Interface mutations in a nanobody designed against CyaY

A tryptophan, set in a helix among mostly acidic neighbors, marks the site examined here on the bacterial iron-sulfur cluster assembly protein CyaY. The binder is a 124-residue nanobody. All structures and binding effects come from computed models of the complex, and none is measured.

Target sequence: MDSQEYTRLADACLDRVTDWLEPFDPDEVDFSTADGVVKIEFPDGATYVLNRQAGASQMWLAAGVSAWHYNWTGSSWSDDRDGHDLFENLSRVMSEKLGRKVSL

Starting nanobody: EVQLLESGGGEVQPGGSLRLSCAASGFTISSYGMSWYRQAPGKQREWVSTISWNGYIFYAESVKGRFTISRDNAKNTLYLQMSSLRAEDTAVYYCAKSVYKGGDRPRGGRRYYWGQGTLVTVKP

This is the structural model for those sequences.
């Protein structure tokens, strides 16, 4: 995958996540962005991080003590170890953190 | 001046359908995040659905599979197609426009322009 296509796909991924986060009450969960990084911020001071990793052509998600690396399959971002979907996993860790079901 | 004018509310039996419209003026609807919220009597306003400026679509879990958000850019109008309506869907429904164009988001509060609302009543 060339660098331009990777950047387009990675930025679309980040944009989808930030668009999803927009309707949340900022007192429950807020977020900030910096070049290629989305930080999801919780009232207890915990932060989840989704970032592009251009050197590996991957998206990286860190949540608590866990971290995952995702490859583009042509239609979705898939974990490089067990193949689970990025958006399903982000939905899961967010739901656990918020104590209610949310999904993107 | 930004204006949002909701219409299409009314009374309906359980299992029925309604289509809500939000006619927008003073801005181009496709340049902003557009949302539906609702407020039942005695409850806080709750998020229902969003279509982002990029065209991504999101739903609250309580309405997923039953409601469809869409927009018609030529008519500058936002829609909410509601089906399989239940008594708990009874509320005033509001159209909301994000204050921020495209990806411009200052950290912190999220701000919206709101319409006047349209009442949906699903009979018990």
């Amino acid at each position: 995958m060339d660098s331009q296509e990777y950047t387009r796909l990675a930025d679309a991924c980040l944009d989808r996540v930030t668009d999803w986060l927009e309707p949340f009450d900022p007192d429950e969960v807020d977020f900030s962005t910096a070049d290629g990084v989305v930080k999801i911020e919780f009232p207890d001071g915990a932060t989840y991080v989704l970032n592009r990793q251009a050197g590996a052509s991957q998206m990286w998600l860190a949540a608590g003590v866990s971290a995952w690396h995702y490859n583009w399959t042509g239609s979705s971002w898939s974990d490089d170890r067990d193949g689970h979907d990025l958006f399903e996993n982000l939905s899961r860790v967010m739901s656990e953190k918020l104590g209610r079901k949310v999904s993107l | 001046e930004v204006q949002l004018l909701e219409s299409g509310g009314g009374e309906v039996q359980p299992g029925g359908s309604l289509r809500l419209s939000c006619a927008a003026s003073g801005f181009t609807i496709s340049s902003y995040g557009m949302s539906w919220y609702r407020q039942a009597p005695g409850k806080q306003r709750e998020w229902v659905s969003t279509i982002s400026w990029n065209g991504y679509i999101f739903y609250a879990e309580s309405v997923k599979g039953r409601f469809t958000i869409s927009r018609d850019n030529a008519k500058n109008t936002l829609y909410l197609q509601m089906s399989s309506l239940r008594a708990e869907d009874t509320a005033v429904y509001y159209c909301a426009k994000s204050v921020y164009k495209g990806g411009d988001r200052p950290r912190g509060g999220r701000r919206y322009y709101w319409g006047q609302g349209t009442l949906v009543t699903v009979k018990p």

Numbering runs sequentially along each chain and follows no antibody scheme. In the starting model, the nanobody's CDR2 loop lies against the target helix bearing Arg16, Asp19 and Trp20. CDR3 reaches target Glu22, Asp30, Phe31 and Glu41, while the framework meets target Pro23, Lys101 and Ser103. Every mutation is in the binder, and each mutant is built on and compared with the template, the best design up to that point.

With Arg110 to Gly, the binder is expected to bind more tightly. The CDR3 arginine only grazes target Asp25, whereas the glycine forms a main-chain hydrogen bond with the backbone of target Glu22. Binder Pro106 and Gly108 gain similar bonds with target Thr33 and Phe31, and binder Arg105 gains a hydrogen bond to target Thr18. Glycine's flexibility may let the loop settle closer to the target. This mutant becomes the template.

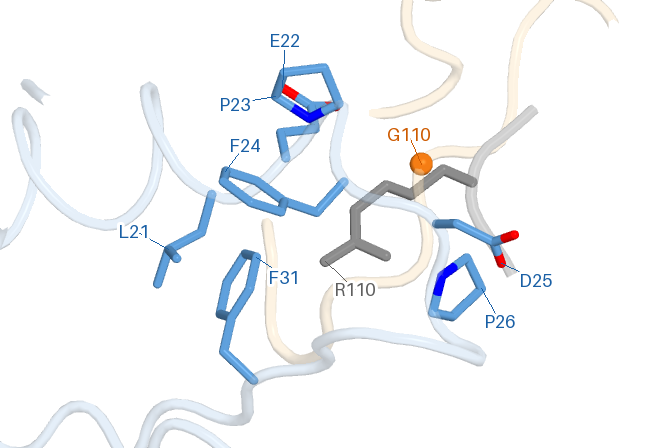
Arg110 to Gly near target Glu22, Asp25 and Phe31, with the old side chain gray, the new residue orange and target residues blue. Here and below, any dashes link polar atoms that lie close in one sampled model; only those that persist from model to model count as bonds in the text.

For the Asp104 to Arg mutant, predicted binding deteriorates sharply. Neither residue holds a steady target contact from this CDR3 position, but the binder shifts, and its Arg105 loses its contacts with target Thr18 and a salt bridge to target Asp19. Adding positive charge near an acidic surface apparently does not compensate for disturbing a neighbor.

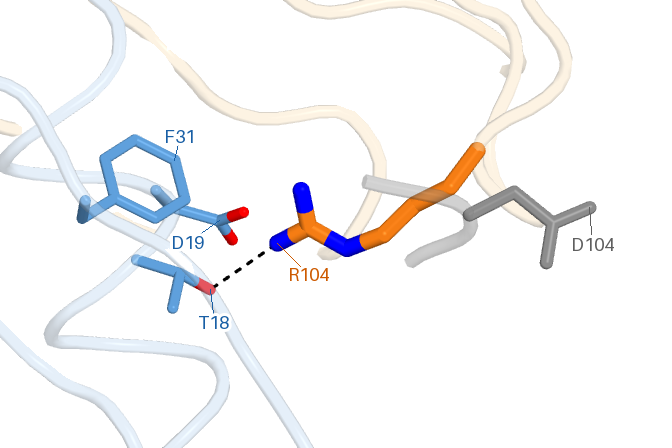
Asp104 to Arg, shown with target Thr18, Asp19 and Phe31.

Taken on its own, Ser98 to Asn appears to disfavor binding in the model. Both CDR3 side chains hydrogen-bond to target Glu22, and asparagine also packs against it, but the backbone bond between binder Pro106 and target Thr33 disappears. The larger side chain may nudge the rest of the loop out of place. Ser98 stays.

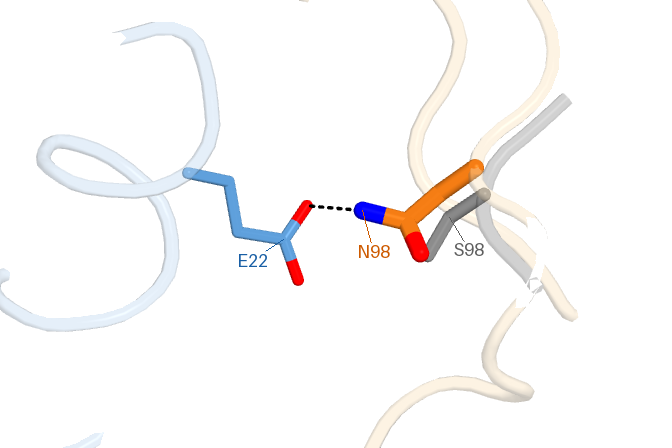
Ser98 to Asn beside target Glu22.

With Ser52 to Thr, the binder is expected to bind much less tightly. The CDR2 serine rests against target Asp19 and hydrogen-bonds to it, while the mutant cannot be placed reliably on the target. Threonine keeps the hydroxyl, which suggests that there is little room for its extra methyl group.

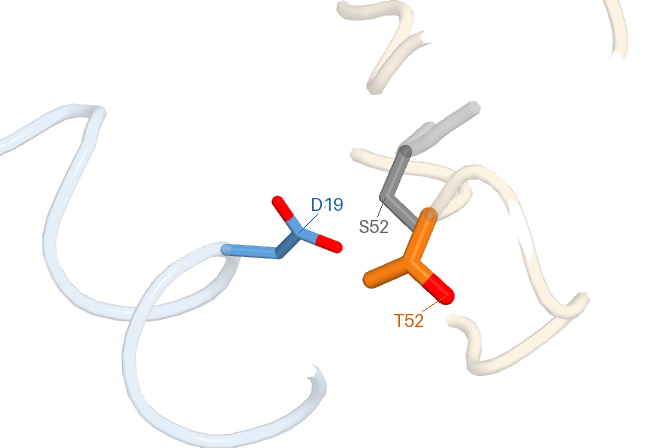
Ser52 to Thr beside target Asp19.

For the Arg105 to Leu mutant, computed binding falls steeply. In the template, this CDR3 arginine forms salt bridges with target Asp19 and Glu22, hydrogen-bonds to target Thr18 and bonds through its backbone to target Thr33. The mutant yields no dependable complex, plausibly because a hydrocarbon side chain cannot pair with the acidic groups.

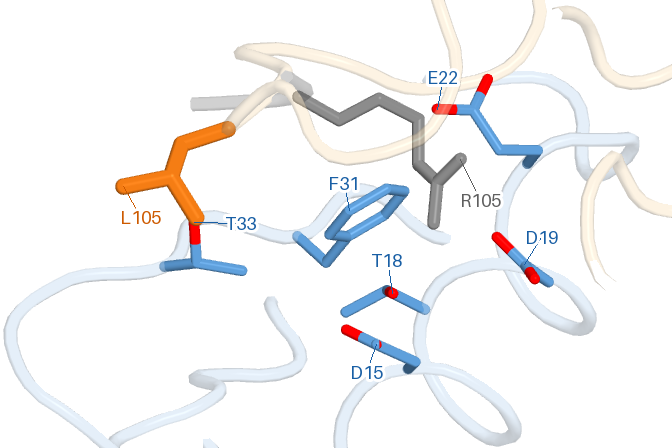
Arg105 to Leu among target Thr18, Asp19, Glu22 and Thr33.

By itself, Arg107 to Lys is predicted to favor binding. The arginine's salt bridge from CDR3 to target Glu41 is lost, and the lysine merely brushes target Phe31 and Ser32. These contacts do not explain the gain. Lys107 joins Gly110 in the template.

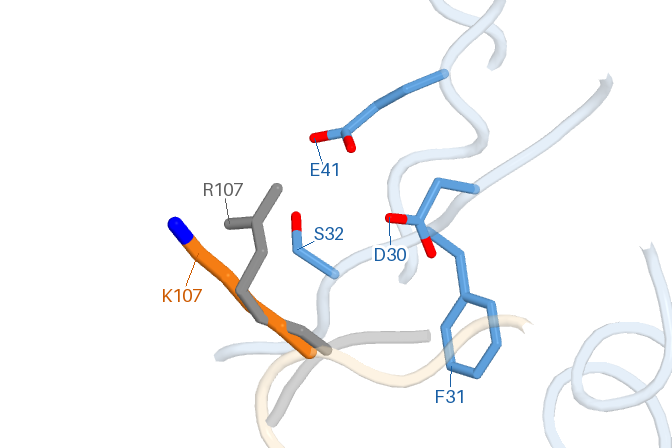
Arg107 to Lys, shown with target Phe31, Ser32 and Glu41.

With Pro106 to His and Arg111 to Thr, both in CDR3, weaker binding is expected. Proline lightly touches target Ser32 and Thr33, and histidine is equally peripheral at target Phe31 and Ser32. Binder position 111 has no stable partner before or after. Losing proline's rigidity could matter, but the contacts offer no clear cause and the two effects cannot be separated. Neither mutation is kept.

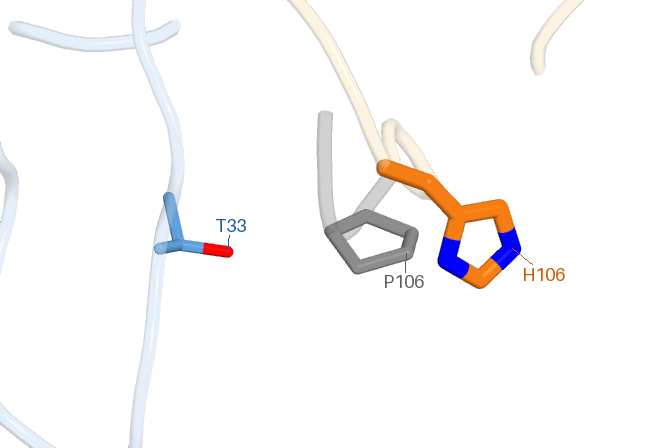
Pro106 to His near target Thr33.

For the mutant combining Tyr56 to Trp and Phe58 to Val, modelled binding deteriorates greatly. In the template, both CDR2 rings lie against target Arg16, and binder Phe58 also covers target Asp19 and Trp20. The mutant finds no convincing position on the target. Enlarging one ring while removing the other may spoil the fit to the helix, though either change could be responsible.

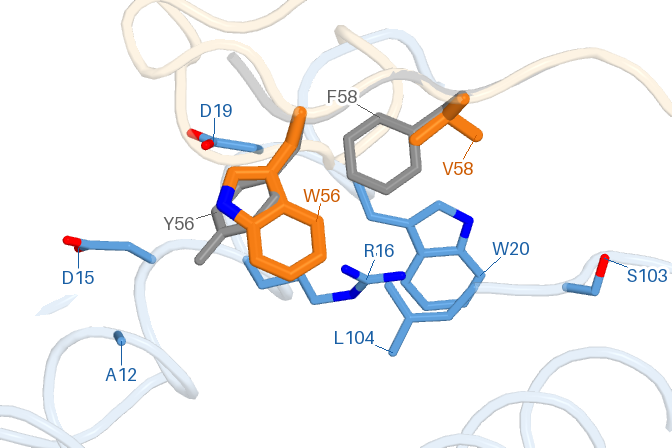
Tyr56 to Trp and Phe58 to Val, overlaid on the template's pose near target Arg16, Asp19 and Trp20.

Taken alone, Thr50 to Ser appears to weaken predicted binding. Both side chains make only marginal contact from CDR2 with target Pro23, so the contacts leave the loss unexplained. The threonine methyl may help support nearby binder residues, and Thr50 is retained.

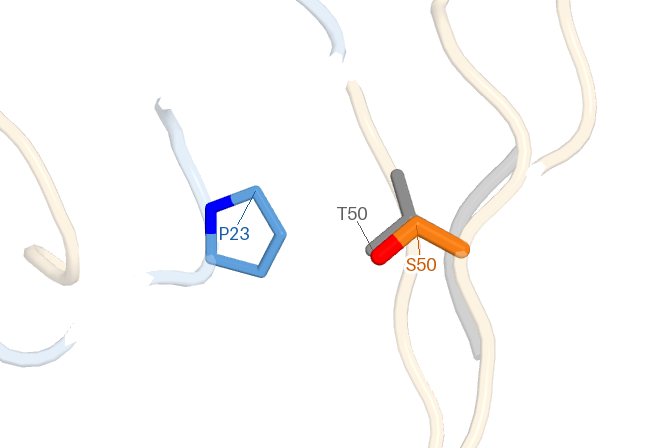
Thr50 to Ser beside target Pro23.

With Ser98 to Lys, the binder is expected to bind far less tightly. Serine hydrogen-bonds to target Glu22, and although lysine could in principle pair with that carboxylate, no reliable complex emerges. Together with the asparagine result, this suggests that small size matters more here than complementary charge.

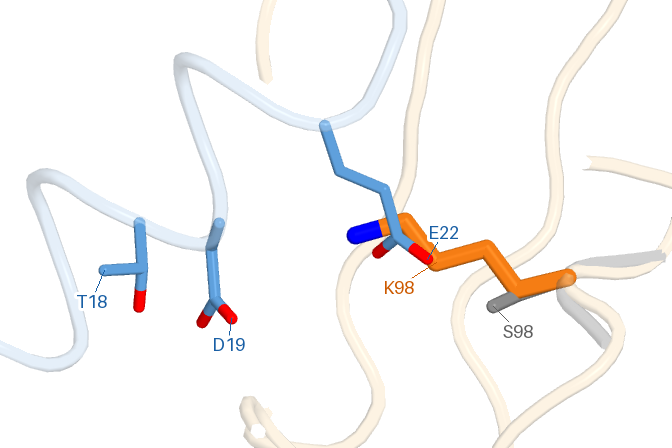
Ser98 to Lys, overlaid on the template's pose near target Thr18, Asp19 and Glu22.

For the mutant carrying Phe58 to Tyr and Gly110 to Leu, predicted binding worsens severely. The template's Phe58 packs against the target helix and its Gly110 bonds to the backbone of target Glu22, but the mutant's placement is too uncertain to assign contacts. The added hydroxyl could crowd the helix, or leucine could prevent a loop shape that glycine allows.

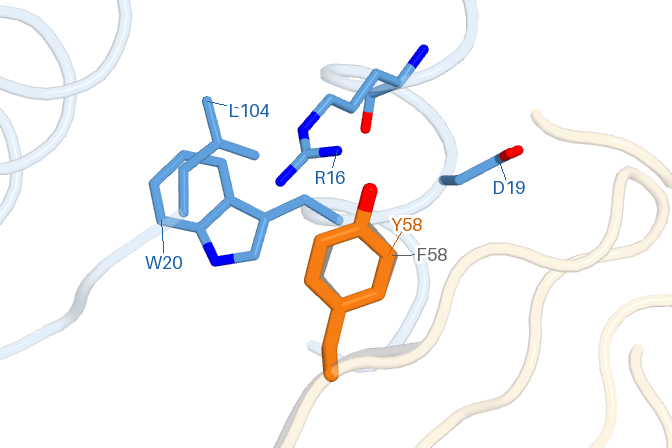
Phe58 to Tyr, overlaid on the template's pose near target Arg16, Asp19, Trp20 and Leu104.

Taken together, Tyr100 to Thr and Gly109 to His appear strongly to disfavor binding in the model. In the template's CDR3, Tyr100 skims target Glu22 and the Gly109 backbone hydrogen-bonds to target Asp30. The mutant has no well-defined binding mode. A side chain at binder position 109 may obstruct the loop's close approach, although loss of the tyrosine could also contribute.

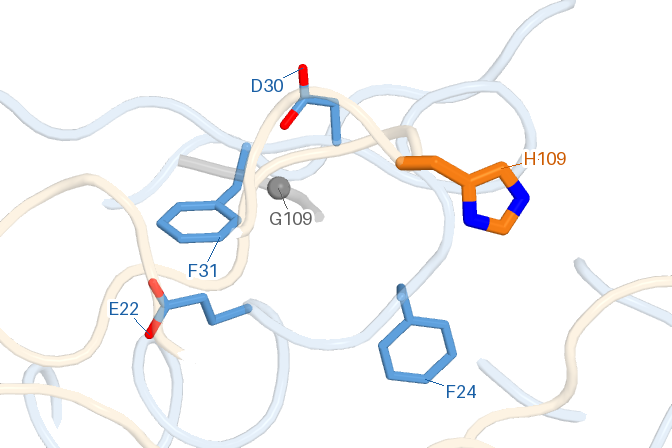
Gly109 to His, overlaid on the template's pose near target Glu22, Asp30 and Phe31.

With Trp53 to Arg and Asn54 to His, the binder is expected to bind much more tightly. Both original CDR2 residues sit at the fringe of the interface, by target Asp19. His54 now packs against target Asp15 and Asp19 and hydrogen-bonds to the latter, while Arg53 has no steady contact, though its charge may suit the acidic surroundings. Neither mutation is tested alone, so the credit belongs to the pair.

The binder also shifts. Its Arg105 gains a salt bridge to target Asp30 and loses the one to Glu22, and its Arg111 reaches target Pro26 and the Glu22 backbone. Binder Gly110 loses its bond to target Glu22, and binder Tyr112 no longer packs against target Pro23. Both mutations enter the template.

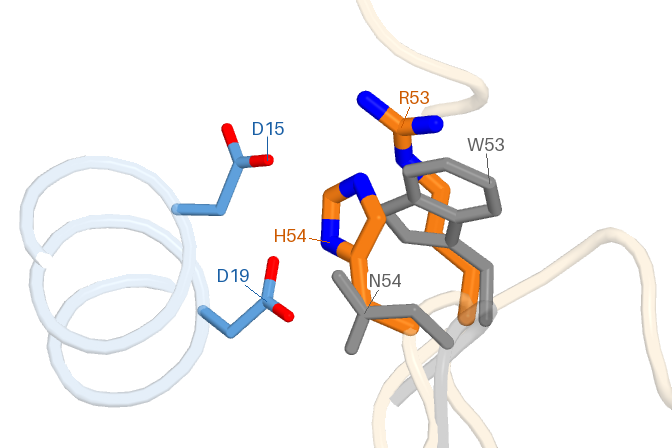
Trp53 to Arg and Asn54 to His beside target Asp15 and Asp19.

For the Tyr56 to Ser mutant, computed binding deteriorates sharply. Tyrosine lies along target Asp15 and Arg16 and hydrogen-bonds to the backbone of target Ala12, whereas serine scarcely reaches target Arg16 and Asp19. New CDR3 contacts with target Phe31, Thr33 and Ala34 apparently cannot replace the ring's coverage of the helix.

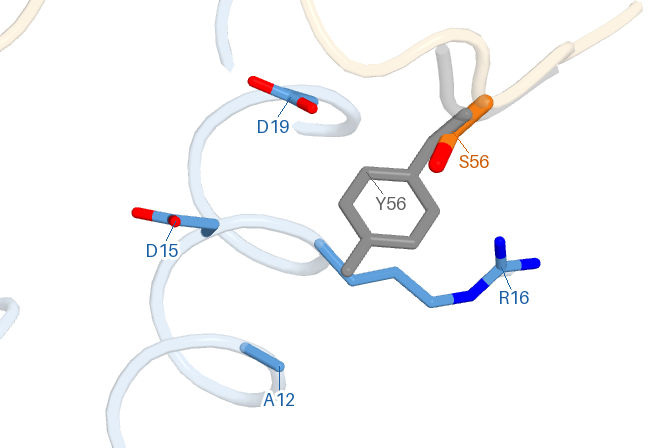
Tyr56 to Ser, shown with target Ala12, Asp15, Arg16 and Asp19.

On its own, Phe58 to Met is predicted to disfavor binding strongly. The template's phenyl ring sits among target Arg16, Asp19, Trp20 and Leu104, and the methionine mutant gives no trustworthy arrangement. Since methionine is also hydrophobic, the patch seems to need the flat, rigid shape of the ring.

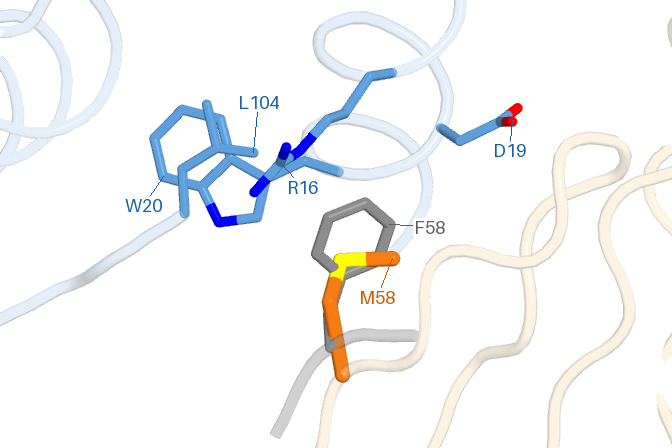
Phe58 to Met, overlaid on the template's pose near target Arg16, Asp19, Trp20 and Leu104.

With Phe58 to Tyr and Tyr112 to Arg, much weaker binding is expected. Tyr58 still packs against target Asp19, Trp20 and Leu104 and now hydrogen-bonds to the backbone of target Arg16. In CDR3, Arg112 replaces glancing contacts with a bond to the backbone of target Glu22. However, binder Tyr56 loses its bond to target Ala12, binder Arg111 leaves target Glu22 and Pro26, and binder Asp104 approaches the like-charged target Asp35. The new bonds may not repay this rearrangement. Both mutants containing Tyr58 fare poorly, but neither isolates it.

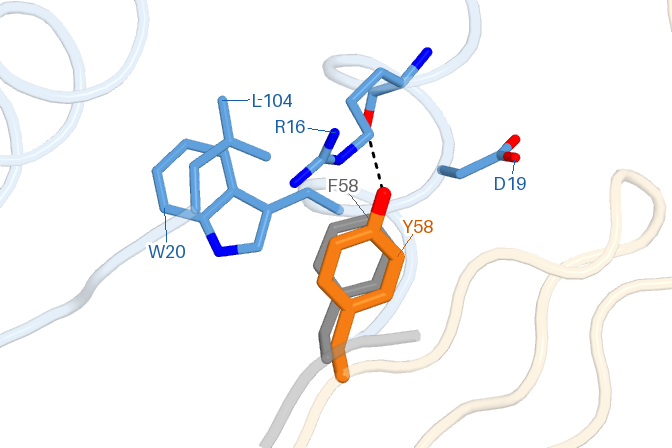
Phe58 to Tyr among target Arg16, Asp19, Trp20 and Leu104.

For the Arg111 to Ile mutant, predicted binding persists essentially unchanged. Isoleucine gives up the arginine's contacts with target Glu22 and Pro26, and binder Tyr56 again loses its bond to target Ala12. Binder Asp104 settles against target Ala34, close to Asp35, while binder Arg105 regains its salt bridge to target Glu22, which may offset the losses. The template keeps Arg111.

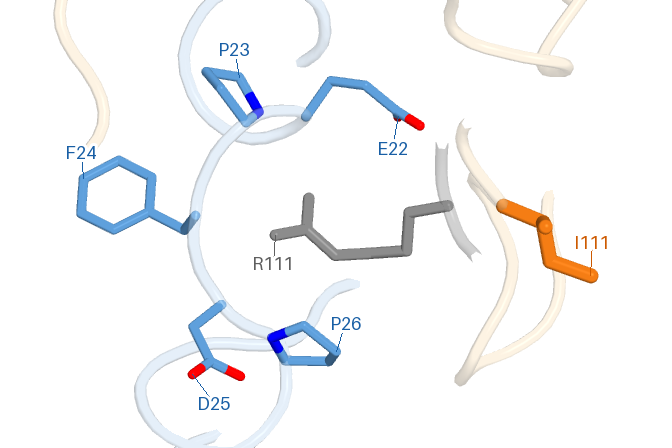
Arg111 to Ile, shown with target Glu22, Pro23 and Pro26.

The best design overall carries Trp53 to Arg, Asn54 to His, Arg107 to Lys and Arg110 to Gly. Its interface is modelled with confidence, and it is predicted to bind far better than the starting nanobody.

Final sequence: EVQLLESGGGEVQPGGSLRLSCAASGFTISSYGMSWYRQAPGKQREWVSTISRHGYIFYAESVKGRFTISRDNAKNTLYLQMSSLRAEDTAVYYCAKSVYKGGDRPKGGGRYYWGQGTLVTVKP

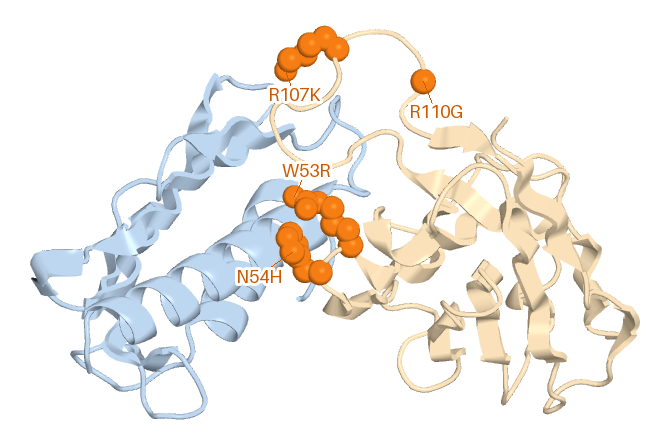
The whole final complex, with the target pale blue, the binder pale orange and side chains that differ from the start as orange spheres.

Against this target, the predictions favor a CDR2 fitted closely to the helix around target Asp19. That means a small hydroxyl side chain at binder position 52, tyrosine at 56 and phenylalanine at 58, together with the Arg53 and His54 pair. In the final model, binder Tyr37, Trp47 and Thr50 hold target Pro23, and binder Glu61 and Lys64 meet the target's end at Lys101 and Ser103. Of these supporting positions only 50 is varied, and there threonine is preferred to serine.

In CDR3, the predictions favor a small polar serine at 98 facing target Glu22, arginine at 105 among the target's carboxylates, lysine at 107 and glycine at 110, while position 111 tolerates isoleucine. They argue against enlarging either binder serine, removing the rings at 56 or 58, or making position 105 hydrophobic. They also discourage adding positive charge simply because the site is acidic, since both lysine at binder position 98 and arginine at 104 greatly weaken computed binding.